Engineer: The target is a flavodoxin domain-containing protein from Eubacteriales, with this sequence: MSTLILYSTKSGASQECAELLANKITDCVVCDIKNSTLKIESFDTIIIGSGVRMGKLYKPVISFIRENTTLLLSKQFAIYLCNAYPNTFQKVIEKNIPQELIKHSICIKSFGGKPPFTSPQNSDWIMKVNIDTFVNEVTHIV

The starting minibinder, 84 residues long, is: GLVYDPDKGAGEFDRIEEDEDGNLWYVFRMITKKGRQWDVEVSAELAPMPEEIDPQALLDYVFADPEDEDAEELEYAGIRARRL

Predicted complex (target, then binder):
């Protein structure tokens, strides 16, 4: 089964997570969503990753979802967020993703994040358990 | 004082306020790239001191999308912005 991961990032967090997923998923291609010329029709599974800013997914992701909703509904589909505010996860999903894609999705997870406006703190922001769970759910489809 | 640059805007920490529930907010004065003045309040729960918050990075985070400046108010996760 072929998998495409499309990410949008400002800080590199979503890209870092996409590369971690690709190390755990066989037959996987990773691409920045802004630079993608790939035909998504040729992949069995589509994973979209985005950071979150002021409760919004990044515009390239929003535009891609709106332009491709029907095609995504015909694919195995999953989304991850790099969201620094875990209490807002459900509201961000409901506000930014069409309900029919939410229902269709195999898995929607936050992988963690940290606000870019605070002074550097020595912290591991990645929610590695959520990455492992996401991989298991995406790769155990029958 | 704020040093306004139309390519970046301007921002600085102004004061700490306490709301009716006793919660503390760090208030930043902002001028956006379009020249609009805002108060941006950040919950003290997000940082131990206001000096931990970079005003330029906060401005860039809140107003990265030019359409956000057209609102009167913005709010998300311990950040509240109000146009003056």
């Amino acid at each position: 089964m072929s998998t495409l991961i499309l990410y949008s990032t400002k800080s590199g967090a979503s890209q870092e997570c996409a590369e971690l997923l690709a190390n755990k998923i066989t037959d996987c291609v990773v691409c920045d969503i802004k630079n993608s010329t790939l035909k998504i029709e040729s992949f069995d599974t589509i994973i979209i990753g985005s950071g979150v800013r002021m409760g919004k997914l990044y515009k390239p992701v929003i535009s891609f979802i709106r332009e491709n909703t029907t095609l995504l509904l015909s694919k195995q589909f999953a989304i991850y967020l790099c969201n620094a505010y875990p209490n807002t996860f459900q509201k961000v999903i409901e506000k930014n993703i069409p309900q029919e894609l939410i229902k269709h999705s195999i898995c929607i997870k936050s992988f963690g994040g940290k606000p870019p406006f605070t002074s550097p703190q020595n912290s591991d922001w990645i929610m590695k358990v959520n990455i492992d769970t996401f991989v298991n759910e995406v790769t155990h489809i029958v | 004082g704020l040093v306004y640059d139309p390519d970046k805007g301007a921002g600085e920490f102004d004061r700490i306020e306490e709301d009716e529930d006793g919660n503390l907010w760090y208030v930043f004065r902002m001028i956006t790239k379009k020249g609009r003045q805002w108060d941006v309040e950040v919950s003290a729960e997000l940082a131990p001191m206001p000096e931990e918050i970079d005003p330029q990075a906060l401005l860039d985070y809140v107003f990265a999308d030019p359409e956000d400046e057209d609102a009167e108010e913005l709010e998300y996760a311990g950040i509240r912005a109000r146009r003056l």

What is the site like?

Analyst: Mostly loops, with exposed hydrophobic side chains at M54, Y85 and F117 and positive charges at R53, K56 and K59. The structures and binding effects here all come from computation, with nothing measured. Each variant is compared with the baseline, the best design so far.

Engineer: Explain what the binder swaps L58->H and E67->L do to binding.

Analyst: They are predicted to impair it severely, leaving no reliable pose. L58 lies against target F117, which may suit polar histidine poorly. E67 only grazes target K59.

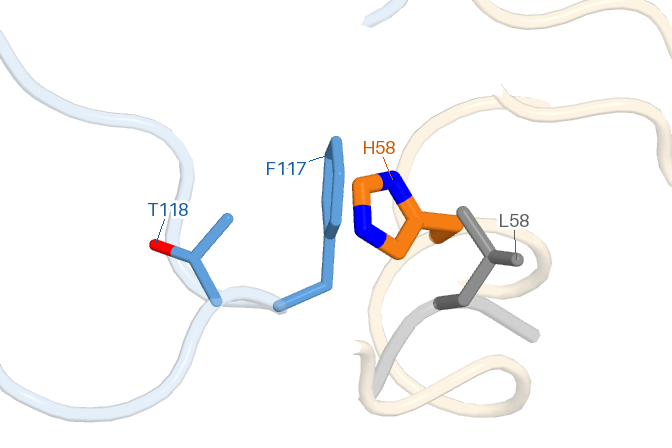
L58->H overlaid on the earlier pose near target F117 and T118, with the old side chain gray, the new one orange and target residues blue. Here and below, any dashes link polar atoms that lie close in one sampled model; the text follows the consensus of the predictions, so the two can differ.

Engineer: Going by predicted affinity, is A57->Q with Y61->F worth synthesizing?

Analyst: No, it is expected to bind far worse, and its placement is uncertain. In the baseline, A57 touches target F117, while Y61 packs against target R53, M54, P116 and F117 and hydrogen-bonds to the M54 backbone. Either the added bulk or the missing hydroxyl could matter.

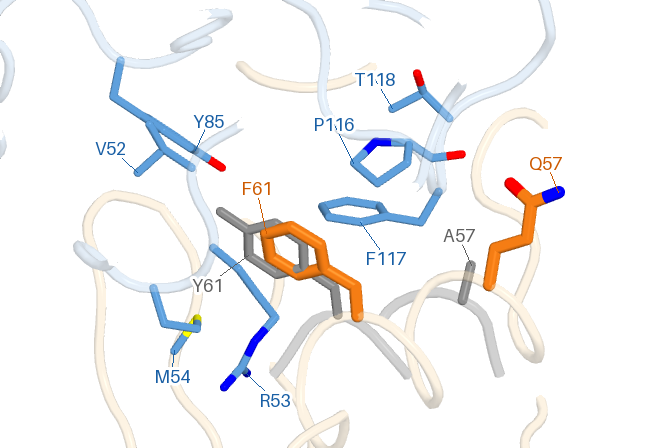
Y61->F and A57->Q with target R53, M54, P116 and F117.

Engineer: Predict how L58->W with Y61->K shifts affinity.

Analyst: Predicted affinity drops steeply, with no dependable docking. Both positions cover target F117 from the binder's first helix. Tryptophan may crowd it, while lysine trades a ring for a positive charge near target R53.

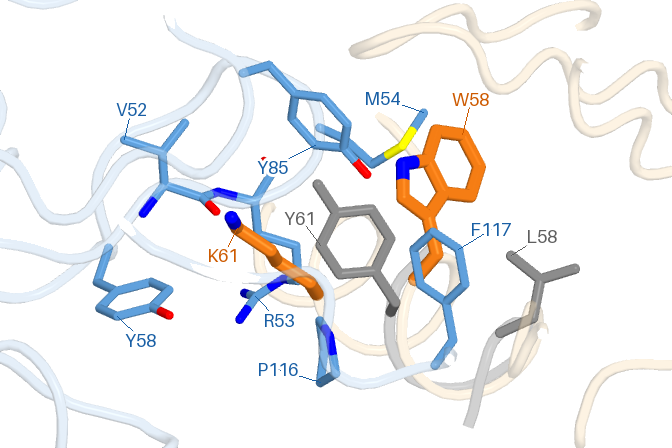
Y61->K and L58->W overlaid on the earlier pose near target R53, M54 and F117.

Engineer: Which direction does binding move with E52->N and L59->I?

Analyst: Upward in the prediction, so this becomes the baseline. Loop residue N52 keeps the backbone pairing E52 has with target S119 and adds hydrogen bonds there, which suits an amide. Position 59 makes no steady contact either way, though binder D65 gains a salt bridge to target R53. N52 is the plausible contributor, but it isn't isolated.

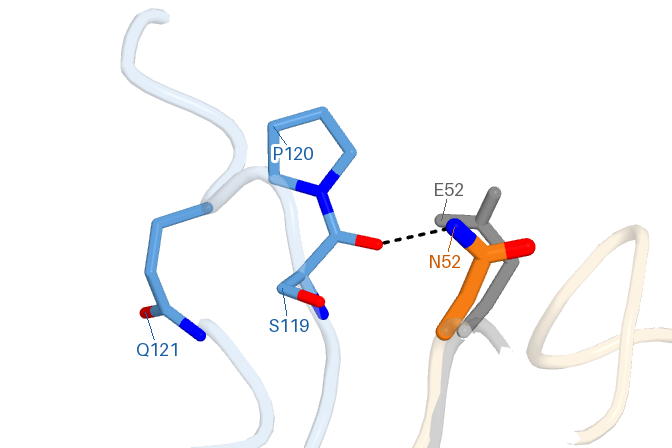
E52->N beside target S119, P120 and Q121.

Engineer: What verdict would you give D65->E with Y76->L?

Analyst: Very unfavourable; predicted binding collapses, along with any trustworthy pose. D65 pairs with target R53 and K56, and glutamate keeps the charge but lengthens the reach. Strand residue Y76 packs against target M54, G55, Y85 and T88 and hydrogen-bonds to N83 and T88, bonds a leucine side chain cannot make.

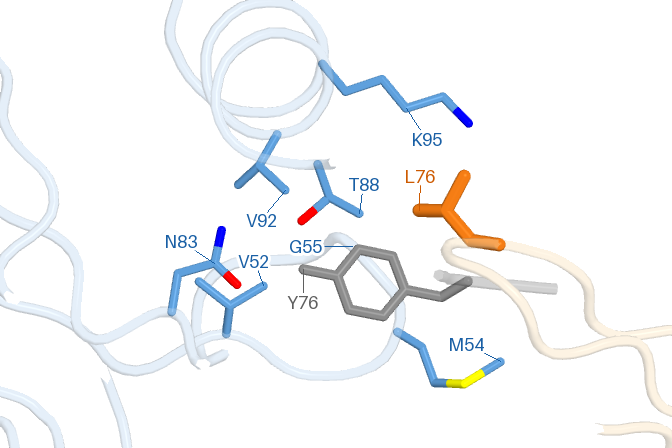
Y76->L among target M54, G55, N83 and T88.

Engineer: What do I53->F and D65->I do?

Analyst: They greatly impair predicted binding, and no convincing complex forms. Isoleucine removes D65's charge beside the target's basic patch. Phenylalanine adds bulk to a loop position that only brushes target F117 and T118.

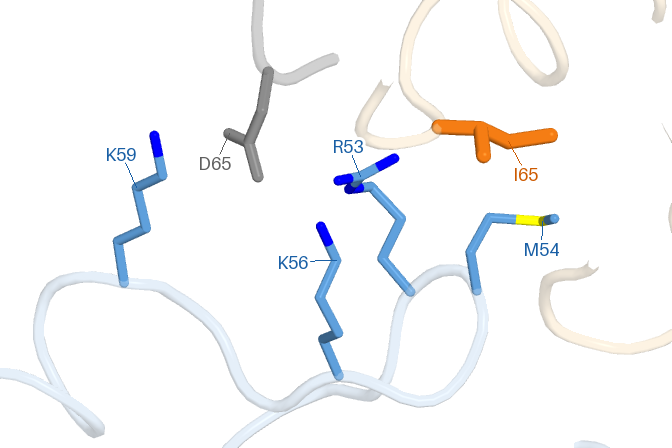
D65->I overlaid on the earlier pose near target R53, K56 and K59.

Engineer: Is E41->S with M49->G worth making?

Analyst: Yes, it is predicted to bind far better, and both swaps carry forward. Neither position, in a strand and a loop respectively, contacts the target steadily before or after. The binder's D60 backbone gains a hydrogen bond to target R53, and A64 reaches target K10, while Y61 and V62 lose hydrogen bonds. Those shifts don't explain so large a gain.

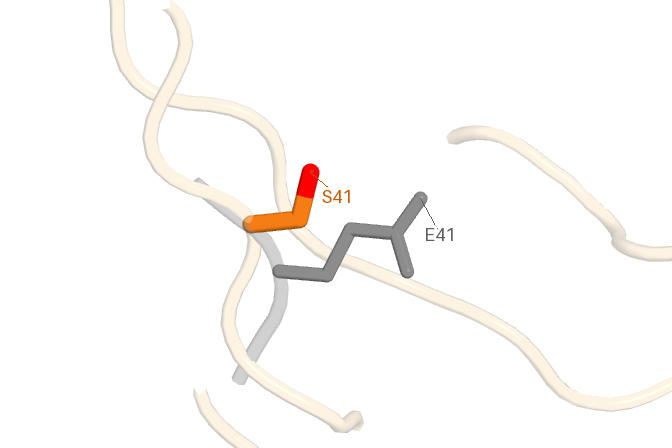
E41->S, with no target residue close enough to draw.

Engineer: Predict the direction for A10->Q with G11->A.

Analyst: Upward; computed affinity rises, making this the baseline. Both sit in the first strand, without steady target contact in either form, yet binder Y61 regains its hydrogen bond to the target M54 backbone. Replacing glycine may steady the fold, though that is only an inference.

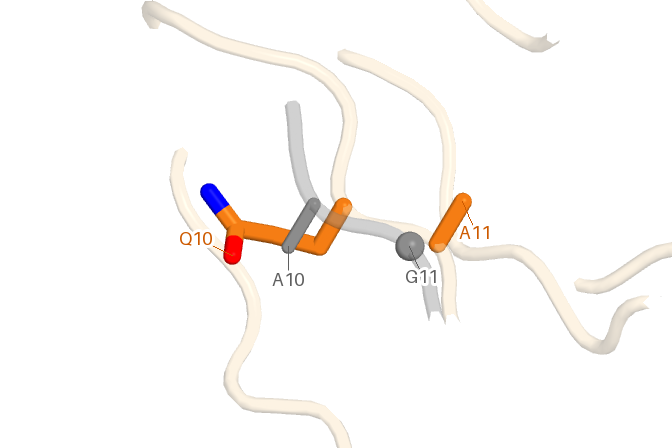
A10->Q and G11->A, with no target residue within drawing range.

Engineer: Which way does binding go with E51->D and A57->Q?

Analyst: Downward, as modelled. Position 51 still skims target S119, and Q57 still touches target F117, so contacts offer little explanation. A small nonpolar side chain may simply fit that ring better.

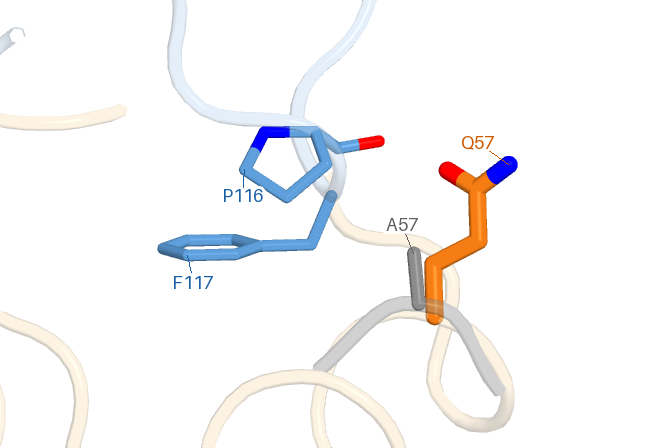
A57->Q beside target P116 and F117.

Engineer: Your verdict on N52->T with Y76->W?

Analyst: Unfavourable; computed binding falls sharply. T52 keeps the backbone pairing with target S119 but loses N52's side-chain bonding. W76 reaches target K91 and K95, yet gives up Y85 and the hydrogen bonds to N83 and T88. The larger ring seems a poor substitute, though either swap could be costly.

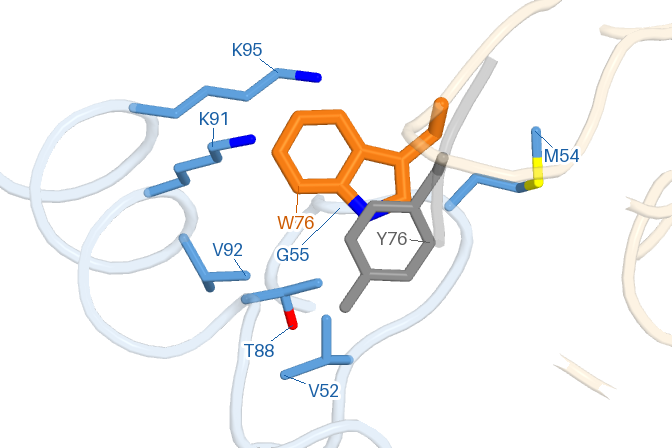
Y76->W among target M54, T88, K91, V92 and K95.

Engineer: Explain the effect of Y26->R with Y76->F.

Analyst: They are expected to weaken binding greatly. F76 keeps tyrosine's packing but loses the hydrogen bonds to target N83 and T88, and binder V62 slips off target M54. That points to the hydroxyl, although R26, with no steady target contact, could disturb its own strand.

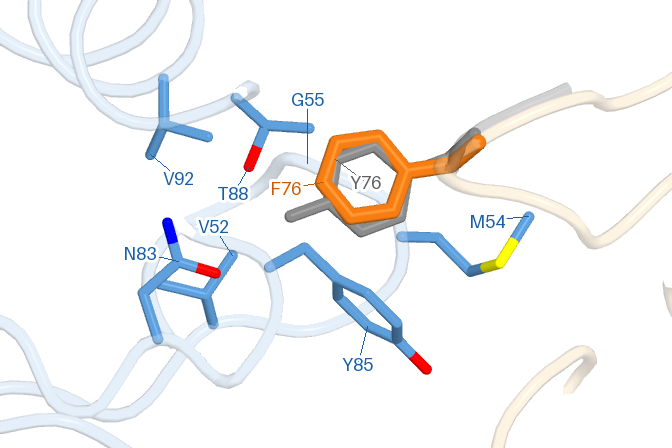
Y76->F among target M54, N83, Y85 and T88.

Engineer: Would N52->H with I53->V be worth synthesizing?

Analyst: Probably not; predicted binding looks about the same, so the baseline stays. Histidine reproduces asparagine's hydrogen bonds to target S119. V53 settles against target F117, which I53 only brushes, and binder A47 reaches target T118, for no net benefit.

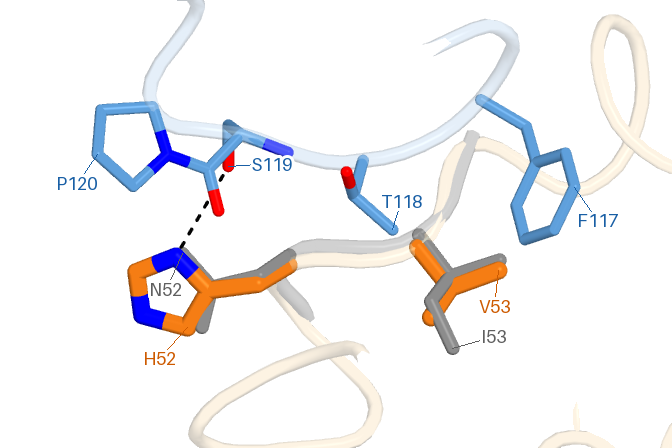
N52->H and I53->V along target F117, T118 and S119.

Engineer: Predict how D65->N with E75->R shifts affinity.

Analyst: It is expected to drop a long way. D65 now bridges to target K56 and K59, whereas neutral N65 holds no steady contact. Position 75 hardly meets target M54 either way, but arginine adds positive charge toward an already basic site.

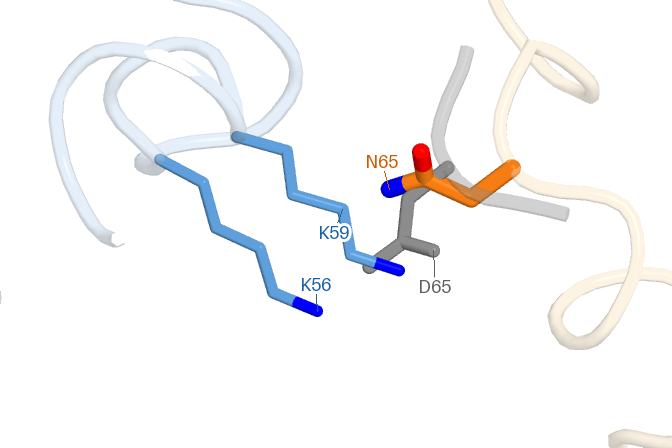
D65->N near target K56 and K59.

Engineer: Where does binding move with A57->D and D60->P?

Analyst: Far downward in the prediction. D57 still touches target F117, putting a charge against a hydrophobic ring. P60 makes a backbone hydrogen bond to target R53, which D60 only grazes, but may distort the helix. Binder Y61 loses its hydrogen bond and V62 its packing, both with target M54, and D65 lets go of target K59.

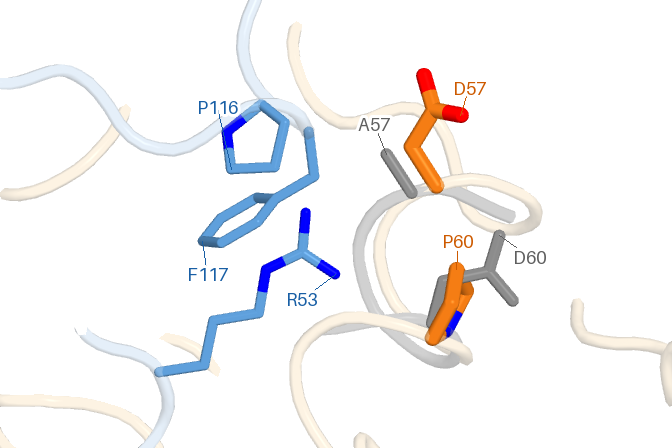
A57->D and D60->P near target R53, P116 and F117.

Engineer: How would you judge D54->E with I79->T?

Analyst: Strongly unfavourable for predicted binding. E54 keeps D54's backbone pairing with target F117 and adds packing and a hydrogen bond to target S119. However, strand residue I79 spans target M54 and F117, and smaller, polar threonine reaches only M54. That lost coverage may outweigh the additions.

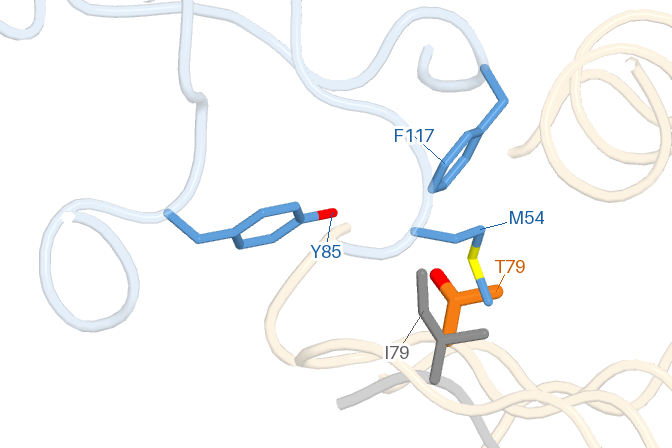
I79->T near target M54, Y85 and F117.

Engineer: What do L46->R and Y61->F do to binding?

Analyst: They impair it heavily in the model. R46 leans on target Y85, which L46 hardly reaches. F61 retains tyrosine's packing partners but loses the hydrogen bond to the target M54 backbone. An earlier baseline does well without that bond, so its loss may not be the whole cause.

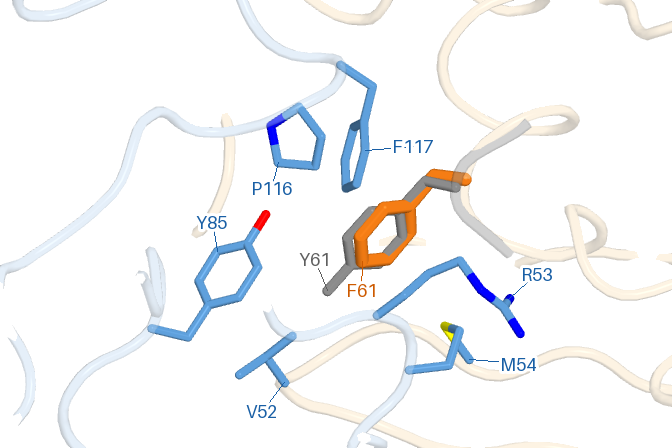
Y61->F among target R53, M54, P116 and F117.

Engineer: Is A57->M with I79->N worth making?

Analyst: No, it is predicted to bind much worse, and the complex is unresolved. Both original residues touch target F117. Methionine may overfill alanine's space, while asparagine puts a polar group where isoleucine also covers target M54.

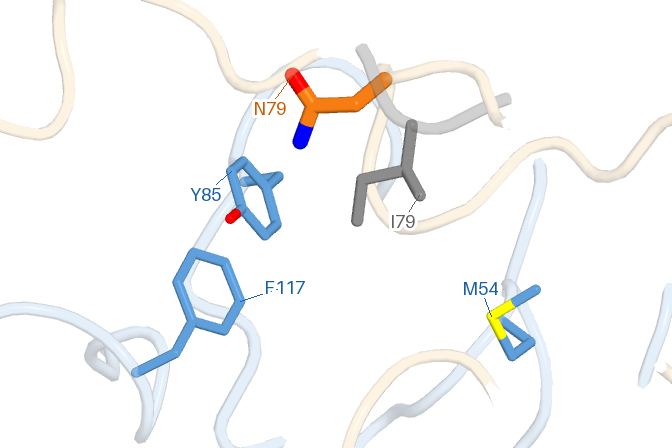
I79->N near target M54, Y85 and F117.

Engineer: Predict the shift for E75->Y with I79->M.

Analyst: Downward; modelled affinity falls a great deal. M79 still meets target M54 and F117, and position 75 remains peripheral. Binder V62 loses target M54 and D65 loses target K56, despite new bonds to target R53. Isoleucine's branched shape may matter, or the lost charge at 75.

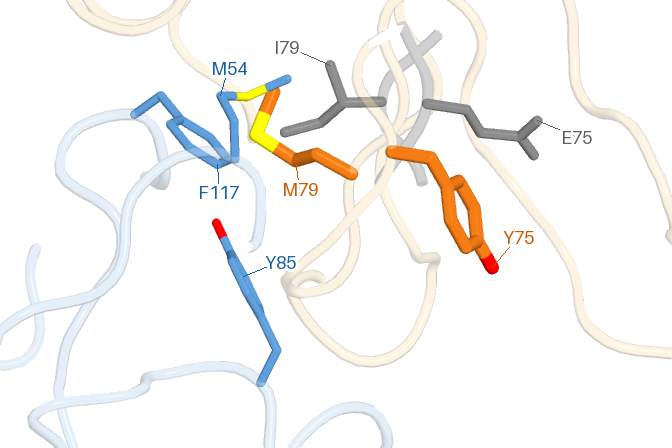
I79->M and E75->Y near target M54, Y85 and F117.

Engineer: Which direction does binding take with I53->R and L58->S?

Analyst: Steeply downward, by prediction, with no credible pose. Serine removes most of leucine's surface against target F117, and arginine brings a charge to the edge of that same patch.

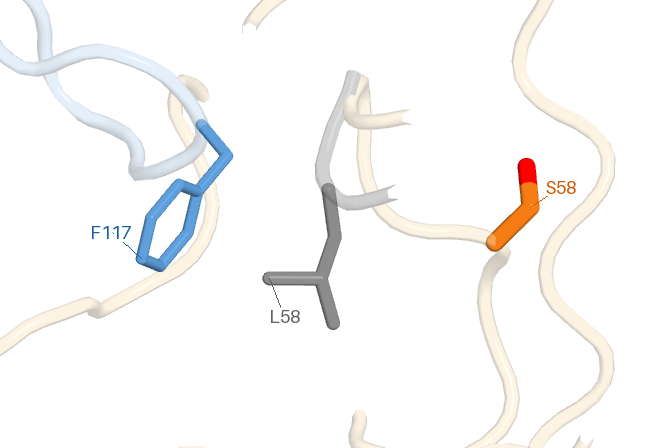
L58->S overlaid on the earlier pose beside target F117.

Engineer: Which design comes out best overall?

Analyst: The one carrying A10->Q, G11->A, E41->S, M49->G, E52->N and L59->I. It has a confidently modelled interface and is predicted to bind far better than the start.

Its sequence is: GLVYDPDKGQAEFDRIEEDEDGNLWYVFRMITKKGRQWDVSVSAELAPGPENIDPQALIDYVFADPEDEDAEELEYAGIRARRL

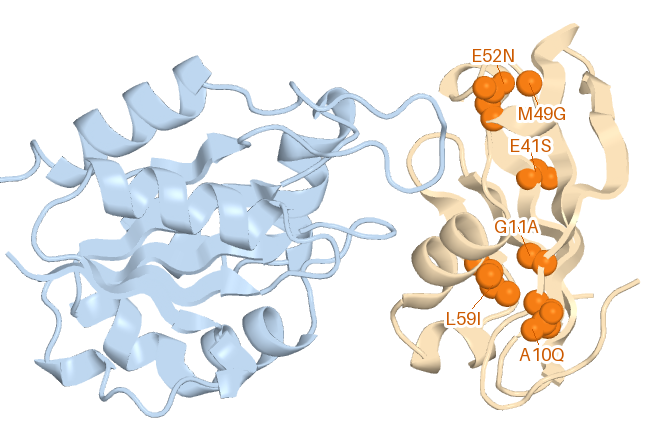
The whole final complex, with the target pale blue, the binder pale orange and side chains that differ from the start as orange spheres.

Engineer: So what does this target want from a binder?

Analyst: The predictions favor hydrophobic cover for target M54 and F117: small A57, aliphatic L58 and V62, and branched I79. They favor tyrosine at binder positions 61 and 76, combining ring packing with hydrogen bonds to the target's M54 backbone and to N83 and T88, respectively.

Around that core, the binder's backbone at 52 and 54 pairs with target S119 and F117, and asparagine or histidine suits position 52. Aspartate at 65, alongside E67 and D68, complements target K56 and K59.

The predictions argue against polar or bulkier groups around target F117 at 57, 58 and 79, replacing either tyrosine, or neutralizing D65. Positions outside the interface are worth exploring, since the largest predicted gain arises there. Because every swap comes with a partner, each single-residue preference remains an inference.